Interviewer: Which surface of the target does this binder cover?

Designer: The target is rhamnose mutarotase from Pleosporales, and the binder, a nanobody, covers a patch made mostly of loops, with some strand and helix residues. All structures and binding outcomes here are computed predictions, not measurements.

Interviewer: The target sequence is: MSSKGLWQPKQPDSASMNKTNQGPRRIGQWLYLRPEKIEEYKKCHAAVWPEVLAQIADSNVKDYSIFLSMHPRPTLFASFKYVGHKFDEDMARMAANPKVQEWWRMTDGMQESPVDGAVGSASGPGWWGQTEEVFYVE

The starting nanobody is: QVQLVESGGALVQPGGSLRLSCAASGFTVSSNDMRWYRQAPGKEREWVAGMYLIGGATSYEDSVKGRFTISRDDARNTVYLQMNSLKPEDTAVYYCNVYIGKSYWGQGTQVTVSS

Structure prediction before any mutation:
């Protein structure tokens, strides 16, 4: 749909059509934190590597928070907003960054995934459990 | 409510091809990690392929790389698994999966590769 007849004018495809910002606007994720790794996890997140912070910023990610709940077992909840135009491309670029990969290998070792068959963030069926947004207000 | 309905499973000869479909409702496939698993008789369910929001666009278990392709049709809210060069070892029930707070599974579709 376009001004020329209310139907699709150009034949966009999945990744380049994400240019219309078709990815999720807000993401919420969770997984377990190994109890013996709690202090190590907090310590490394108090001083996140500059290269990782730069990639997060360059990926159009805003308001990135990670929360820890202790009961019934240590659990991490993360959320962020996506403010870009090319979600799939931004996420792929982040995942291809060698410093981000190194960071994820370290944090994978502190975490335990709820995803069936998960082996880490770099391969396999995934790592963080996705969630349903049930409320939002600006 | 989240529902997943697989289809396209069949009996095929070795070397043949099949395309499986997973029709989704209650959520949008383009906004979630989508996965295929399979379970052969007497075996544990194993991950086969996935499409992911974060960490990469697609990923495959080693034994199916180059033969299987996951894809999606956002307009139909459907995920596909194109399976080429099928082998007897690919015989299994194939399940579609999404994780949204918990795992949701379809009922599966049987693929049998036999001469």

Numbering runs sequentially along each chain, without an antibody scheme. Each trial changes the baseline, the best binder so far.

The first is R35V/G101L. R35 in CDR1 rests against target P125 and hydrogen-bonds to its backbone, while G101 in CDR3 shares a backbone hydrogen bond with target Q130. Which binds more strongly, variant or baseline?

Designer: The baseline, by a wide predicted margin. The variant has no reliable placement on the target. Losing the arginine's bond or crowding the glycine site could be responsible, but this trial cannot separate them.

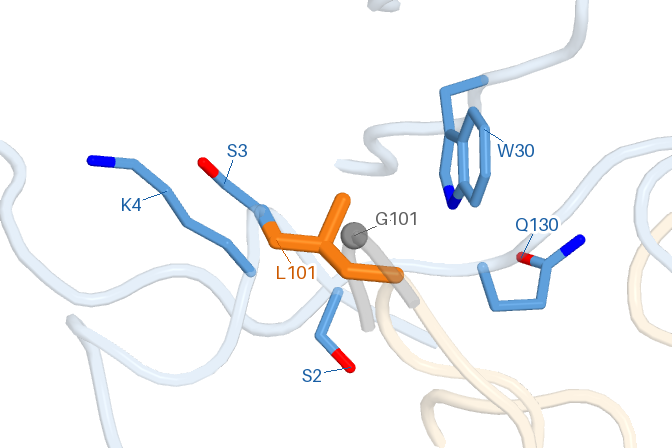
G101L near target K4, W30 and Q130, with the old side chain gray, the new one orange and target residues blue. Dashes in these pictures mark polar contacts in a single prediction; the description keeps to bonds found in a majority of the models.

Interviewer: S30 in CDR1 has no steady contact with the target. Would S30Y compromise the hold?

Designer: Yes, the predicted hold weakens. The tyrosine does reach target T20, so the contacts don't explain the loss.

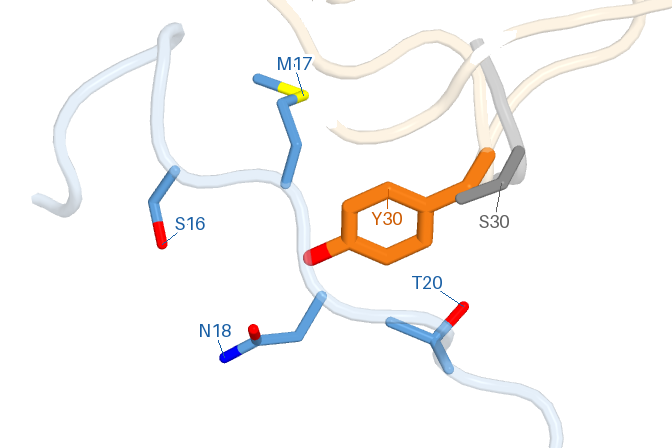
S30Y near target S16, M17, N18 and T20.

Interviewer: L53 in CDR2 lies against target P24 and F87. Does L53I reduce affinity?

Designer: It is predicted to. Isoleucine keeps target F87 but loses P24, and the binder's neighboring I54 loses target M91. Branching closer to the backbone probably fits this hydrophobic patch less well.

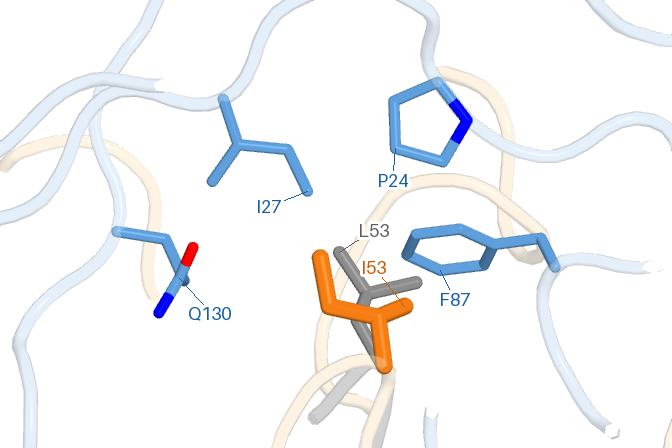
L53I near target P24, I27, F87 and Q130.

Interviewer: S59 in CDR2 only grazes target G124. What's the verdict on S59V?

Designer: No real difference in predicted binding, so serine stays. Valine also just brushes that glycine, apparently too lightly to matter.

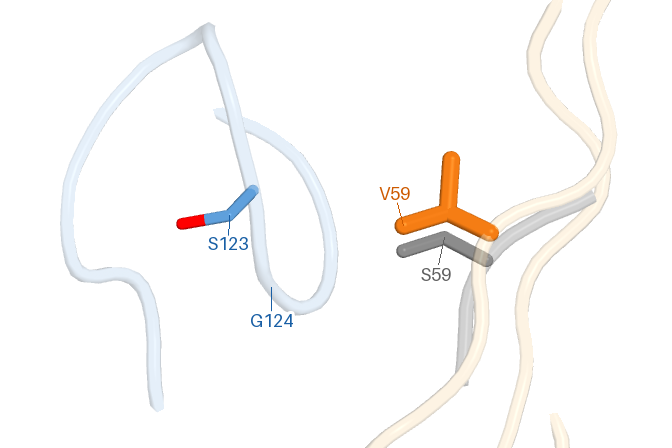
S59V near target S123 and G124.

Interviewer: G55 in CDR2 makes faint contact with target A95, in a helix. How does G55L rank against the baseline?

Designer: The baseline is predicted to bind far more strongly, and the variant finds no convincing position. There may be no room for leucine, or the loop may need a backbone shape that favors glycine.

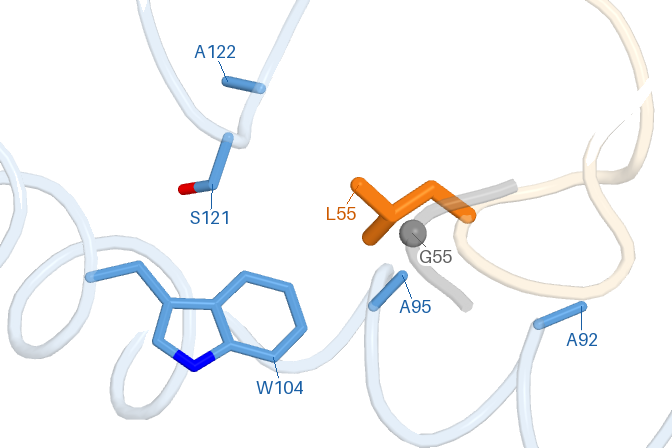
G55L laid onto the earlier design's pose, near target A92, A95 and W104.

Interviewer: Would R35L alone, replacing the arginine bonded to target P125, loosen the hold?

Designer: Yes, severely in the prediction, leaving no dependable binding arrangement. Leucine offers hydrophobic surface but lacks arginine's reach and hydrogen-bond donors, which probably matter here.

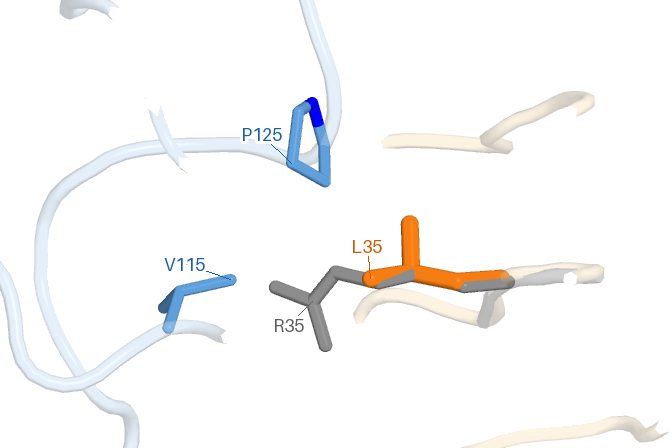
R35L near target V115 and P125.

Interviewer: S103 in CDR3 skims target D116. Does S103H lower affinity?

Designer: No, predicted affinity stays about level, and the change is not kept. Histidine meets target V115 and D116 and bonds to the latter's backbone, but the binder's framework W105 loses its contact with that aspartate. Gain and loss may cancel.

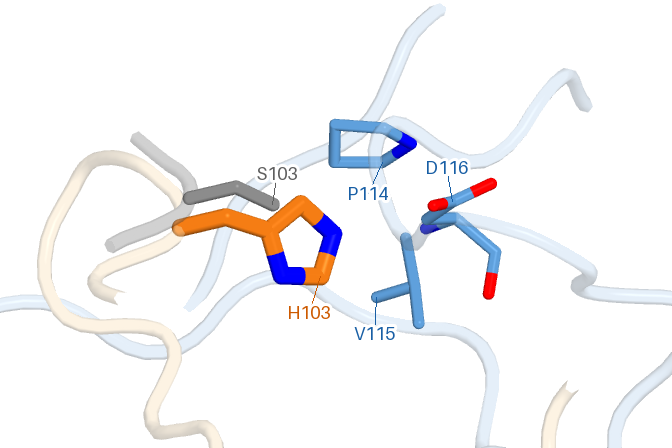
S103H near target P114, V115 and D116.

Interviewer: R35Y puts an aromatic ring where arginine meets target P125. What's the verdict?

Designer: Unfavorable, with much weaker predicted binding and no trustworthy pose. Tyrosine can donate a hydrogen bond, but its rigid ring probably cannot place the donor where flexible arginine does.

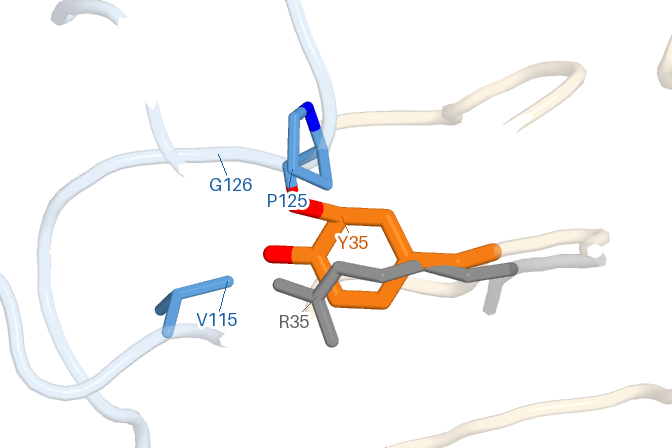
R35Y near target V115, P125 and G126.

Interviewer: S31 in CDR1 lightly touches target P24. Which binds more strongly, S31D or the baseline?

Designer: The variant is predicted to be stronger and becomes the baseline. The aspartate forms a salt bridge with R25 on a target strand, and binder S30 now settles against target T20. Pairing opposite charges is the likely benefit.

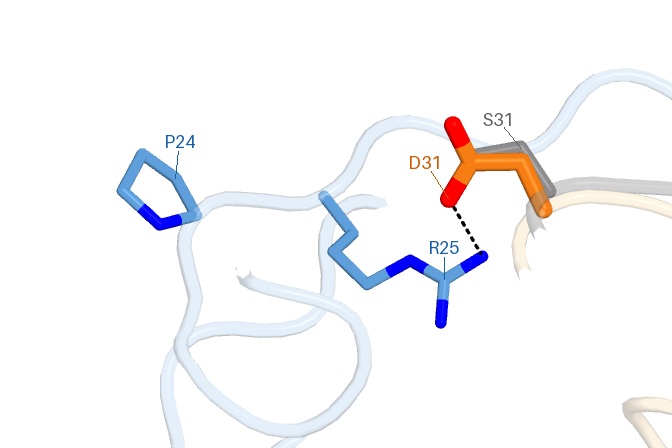
S31D near target P24 and R25.

Interviewer: R35F/Y99H replaces both the arginine at target P125 and a CDR3 tyrosine, which hydrogen-bonds to target W30 and contacts it along with P114, G129 and Q130. Would that compromise the hold?

Designer: Yes, the modelled hold is far weaker, and the binder cannot be placed with confidence. The other arginine replacements make R35F a suspect, but the histidine's own effect is unknown.

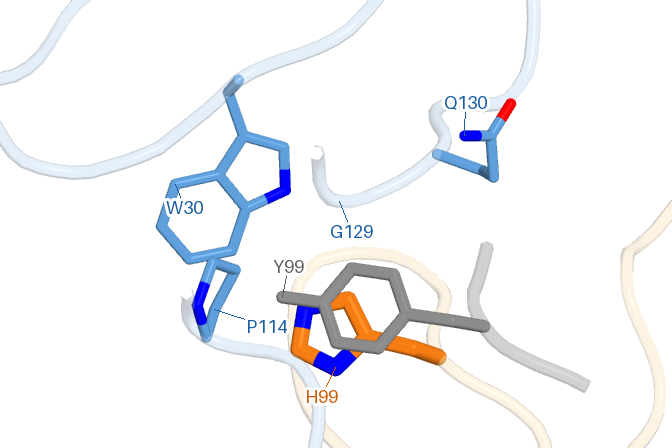
Y99H near target W30, P114, G129 and Q130.

Interviewer: Does R35I, exchanging that same partner of target P125 for a branched side chain, reduce affinity?

Designer: Yes, predicted affinity falls sharply, and no credible pose emerges. Like leucine, isoleucine cannot supply the side-chain hydrogen bond that seems to anchor this target loop.

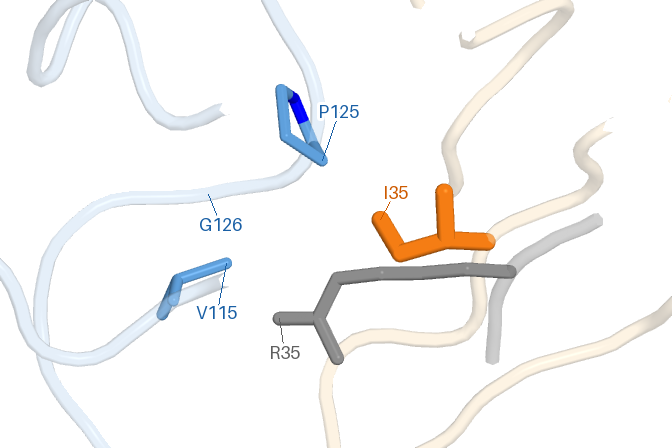
R35I near target V115, P125 and G126.

Interviewer: In the current baseline, binder S103 hydrogen-bonds to target D116. What's the verdict on S103Y?

Designer: Strongly unfavorable for predicted binding, with no reliable placement. Histidine is tolerated on the earlier baseline, so rings are not excluded outright. The longer tyrosine may exceed the available space.

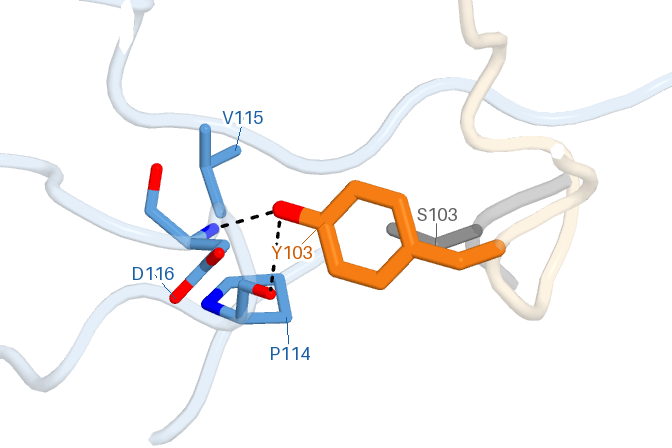
S103Y near target P114, V115 and D116.

Interviewer: Y99L replaces the tyrosine bonded to target W30 and nestled against P114, G129 and Q130. How does it rank?

Designer: Above the baseline in predicted binding, so it is carried forward with S31D. Leucine gives up target W30, keeps P114 and G129, and adds V115 and a backbone bond with Q130. Elsewhere, binder S30 and D33 gain backbone hydrogen bonds to target R25 and Q130 respectively, and framework R45 forms a salt bridge with target D116. The smaller side chain may let the whole binder seat more closely.

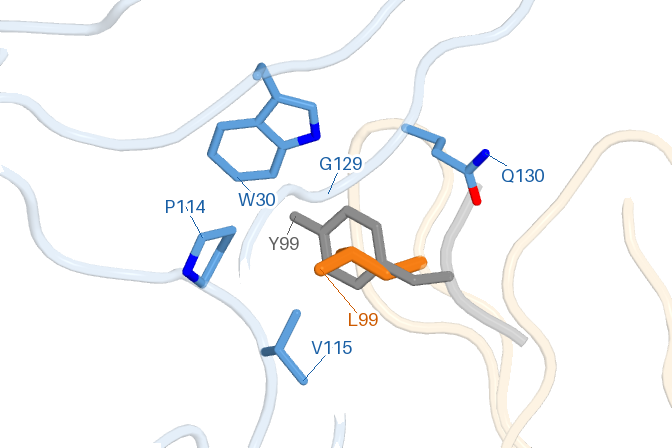
Y99L near target W30, P114, V115, G129 and Q130.

Interviewer: Binder D31 now has both its salt bridge with target R25 and a backbone bond to Q130. Would D31L weaken the hold?

Designer: Yes, a weaker hold is expected. The bond to target Q130 survives, but the salt bridge goes, the binder shifts, and its S30 loses the bond to target R25. This supports the idea that the negative charge helps position CDR1.

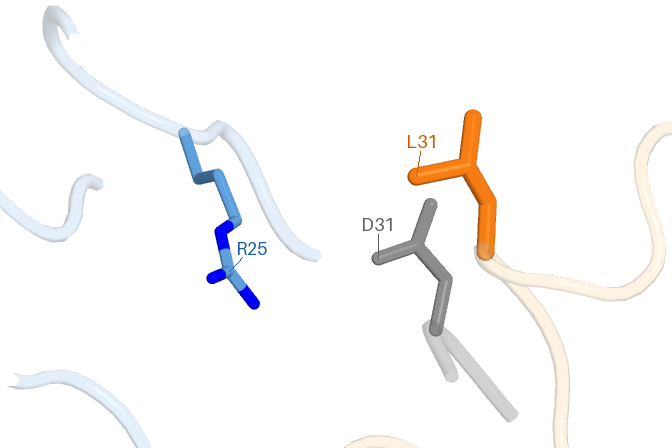
D31L near target R25.

Interviewer: Binder L99 fits against target P114, V115 and G129 and bonds to the backbone of Q130. Does L99W reduce affinity?

Designer: Yes, computed affinity drops greatly, and the pose becomes uncertain. Tryptophan is probably too bulky for a site that accepts tyrosine and prefers leucine.

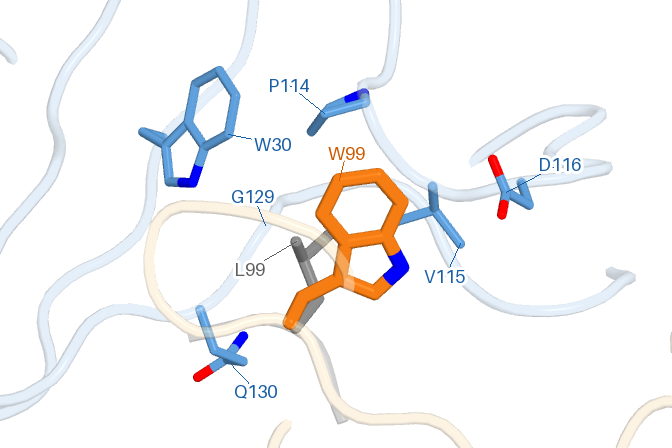
L99W near target W30, P114, V115 and Q130.

Interviewer: Binder G101 pairs backbone to backbone with target Q130. What's the verdict on G101I?

Designer: Unfavorable, with weaker predicted binding. Isoleucine keeps that bond and adds contact with target T131, so the contacts offer no explanation. A branched residue might strain the CDR3 backbone.

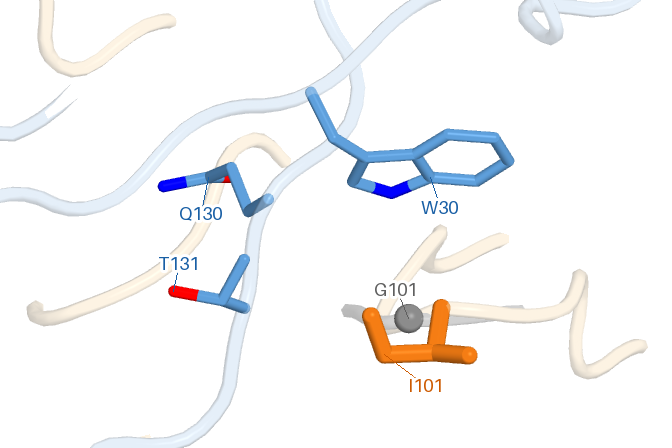
G101I near target W30, Q130 and T131.

Interviewer: Consider S30Y/Y52L. Binder S30 touches target T20 and has a backbone bond to R25. Y52 in CDR2 bonds to the backbones of target G124 and P125 and lies against P125 and G126. Which is stronger, variant or baseline?

Designer: The variant is predicted to bind more strongly, and both changes are kept. Y30 retains the backbone bond and leans on both target T20 and R25. L52 keeps only the contact with target P125, while binder S59 picks up a bond to the backbone of target G124 and binder I54 loses target M91. S30Y alone is unfavorable on the starting design, so its effect may depend on the intervening changes, or Y52L may outweigh it. Neither can take the credit alone.

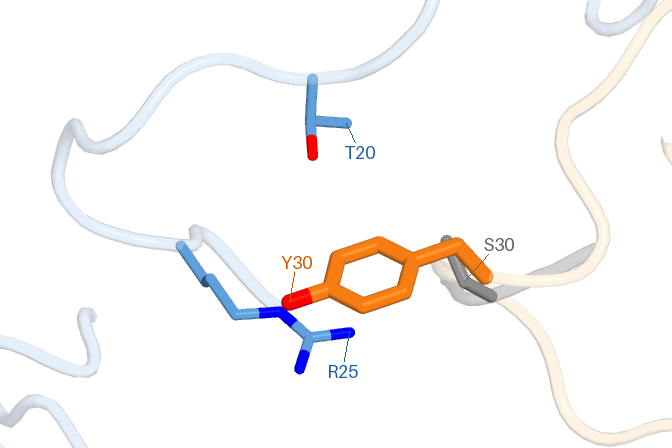
S30Y near target T20 and R25.

Interviewer: Y30E/G101R replaces the tyrosine against target T20 and R25 and the glycine bonded to target Q130. Would it compromise the hold?

Designer: Yes, the predicted hold loosens. E30 keeps the backbone bond to target R25 but now rests on K19, while R101 loses its backbone bond and only grazes target W30 and Q130. Binder D31 gains a salt bridge with target K19, and binder I54 and L99 reach target M91 and W30 respectively. The losses may outweigh those gains, though the two changes cannot be judged separately.

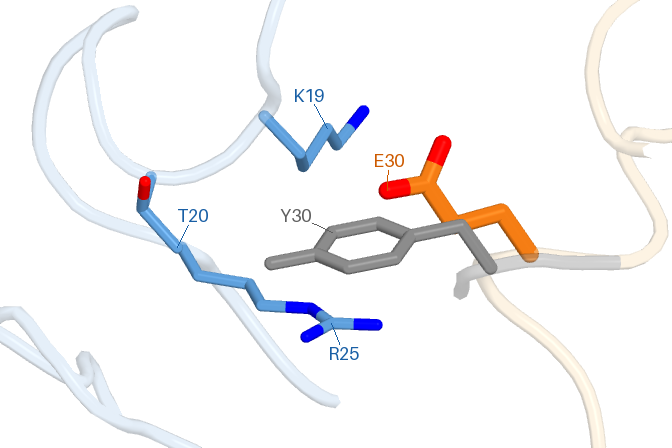
Y30E near target K19, T20 and R25.

Interviewer: Which design is best overall?

Designer: The one carrying S30Y/S31D/Y52L/Y99L. It has a confidently modelled interface and is predicted to bind far more strongly than the start.

Its sequence is: QVQLVESGGALVQPGGSLRLSCAASGFTVYDNDMRWYRQAPGKEREWVAGMLLIGGATSYEDSVKGRFTISRDDARNTVYLQMNSLKPEDTAVYYCNVLIGKSYWGQGTQVTVSS

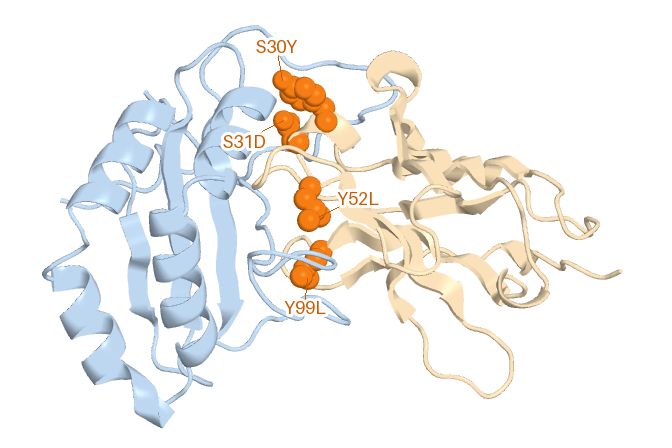
The final complex, with the target pale blue, the binder pale orange and side chains that differ from the start as orange spheres.

Interviewer: What does this target want from a binder?

Designer: The predictions favor arginine at binder position 35 to reach the backbone of target P125, aspartate at 31 to pair with target R25, and a moderately sized hydrophobic residue, leucine, at 99 against target P114 and V115. They also favor leucine at 53 against target F87, and tyrosine at 30 together with leucine at 52. The binder's framework contributes too, with Y37, R45 and W105 around target D116 and W47 on target G124 and P125, though no trial varies these.

They disfavor hydrophobic or aromatic replacements for binder R35, leucine in place of the charge at 31, isoleucine at 53, tryptophan at 99, tyrosine at 103, and bulky substitutes for the glycines at 55 and 101. Much of this surface offers exposed loop backbone, and it appears to suit side chains that supply hydrogen bonds or leave room for them to form.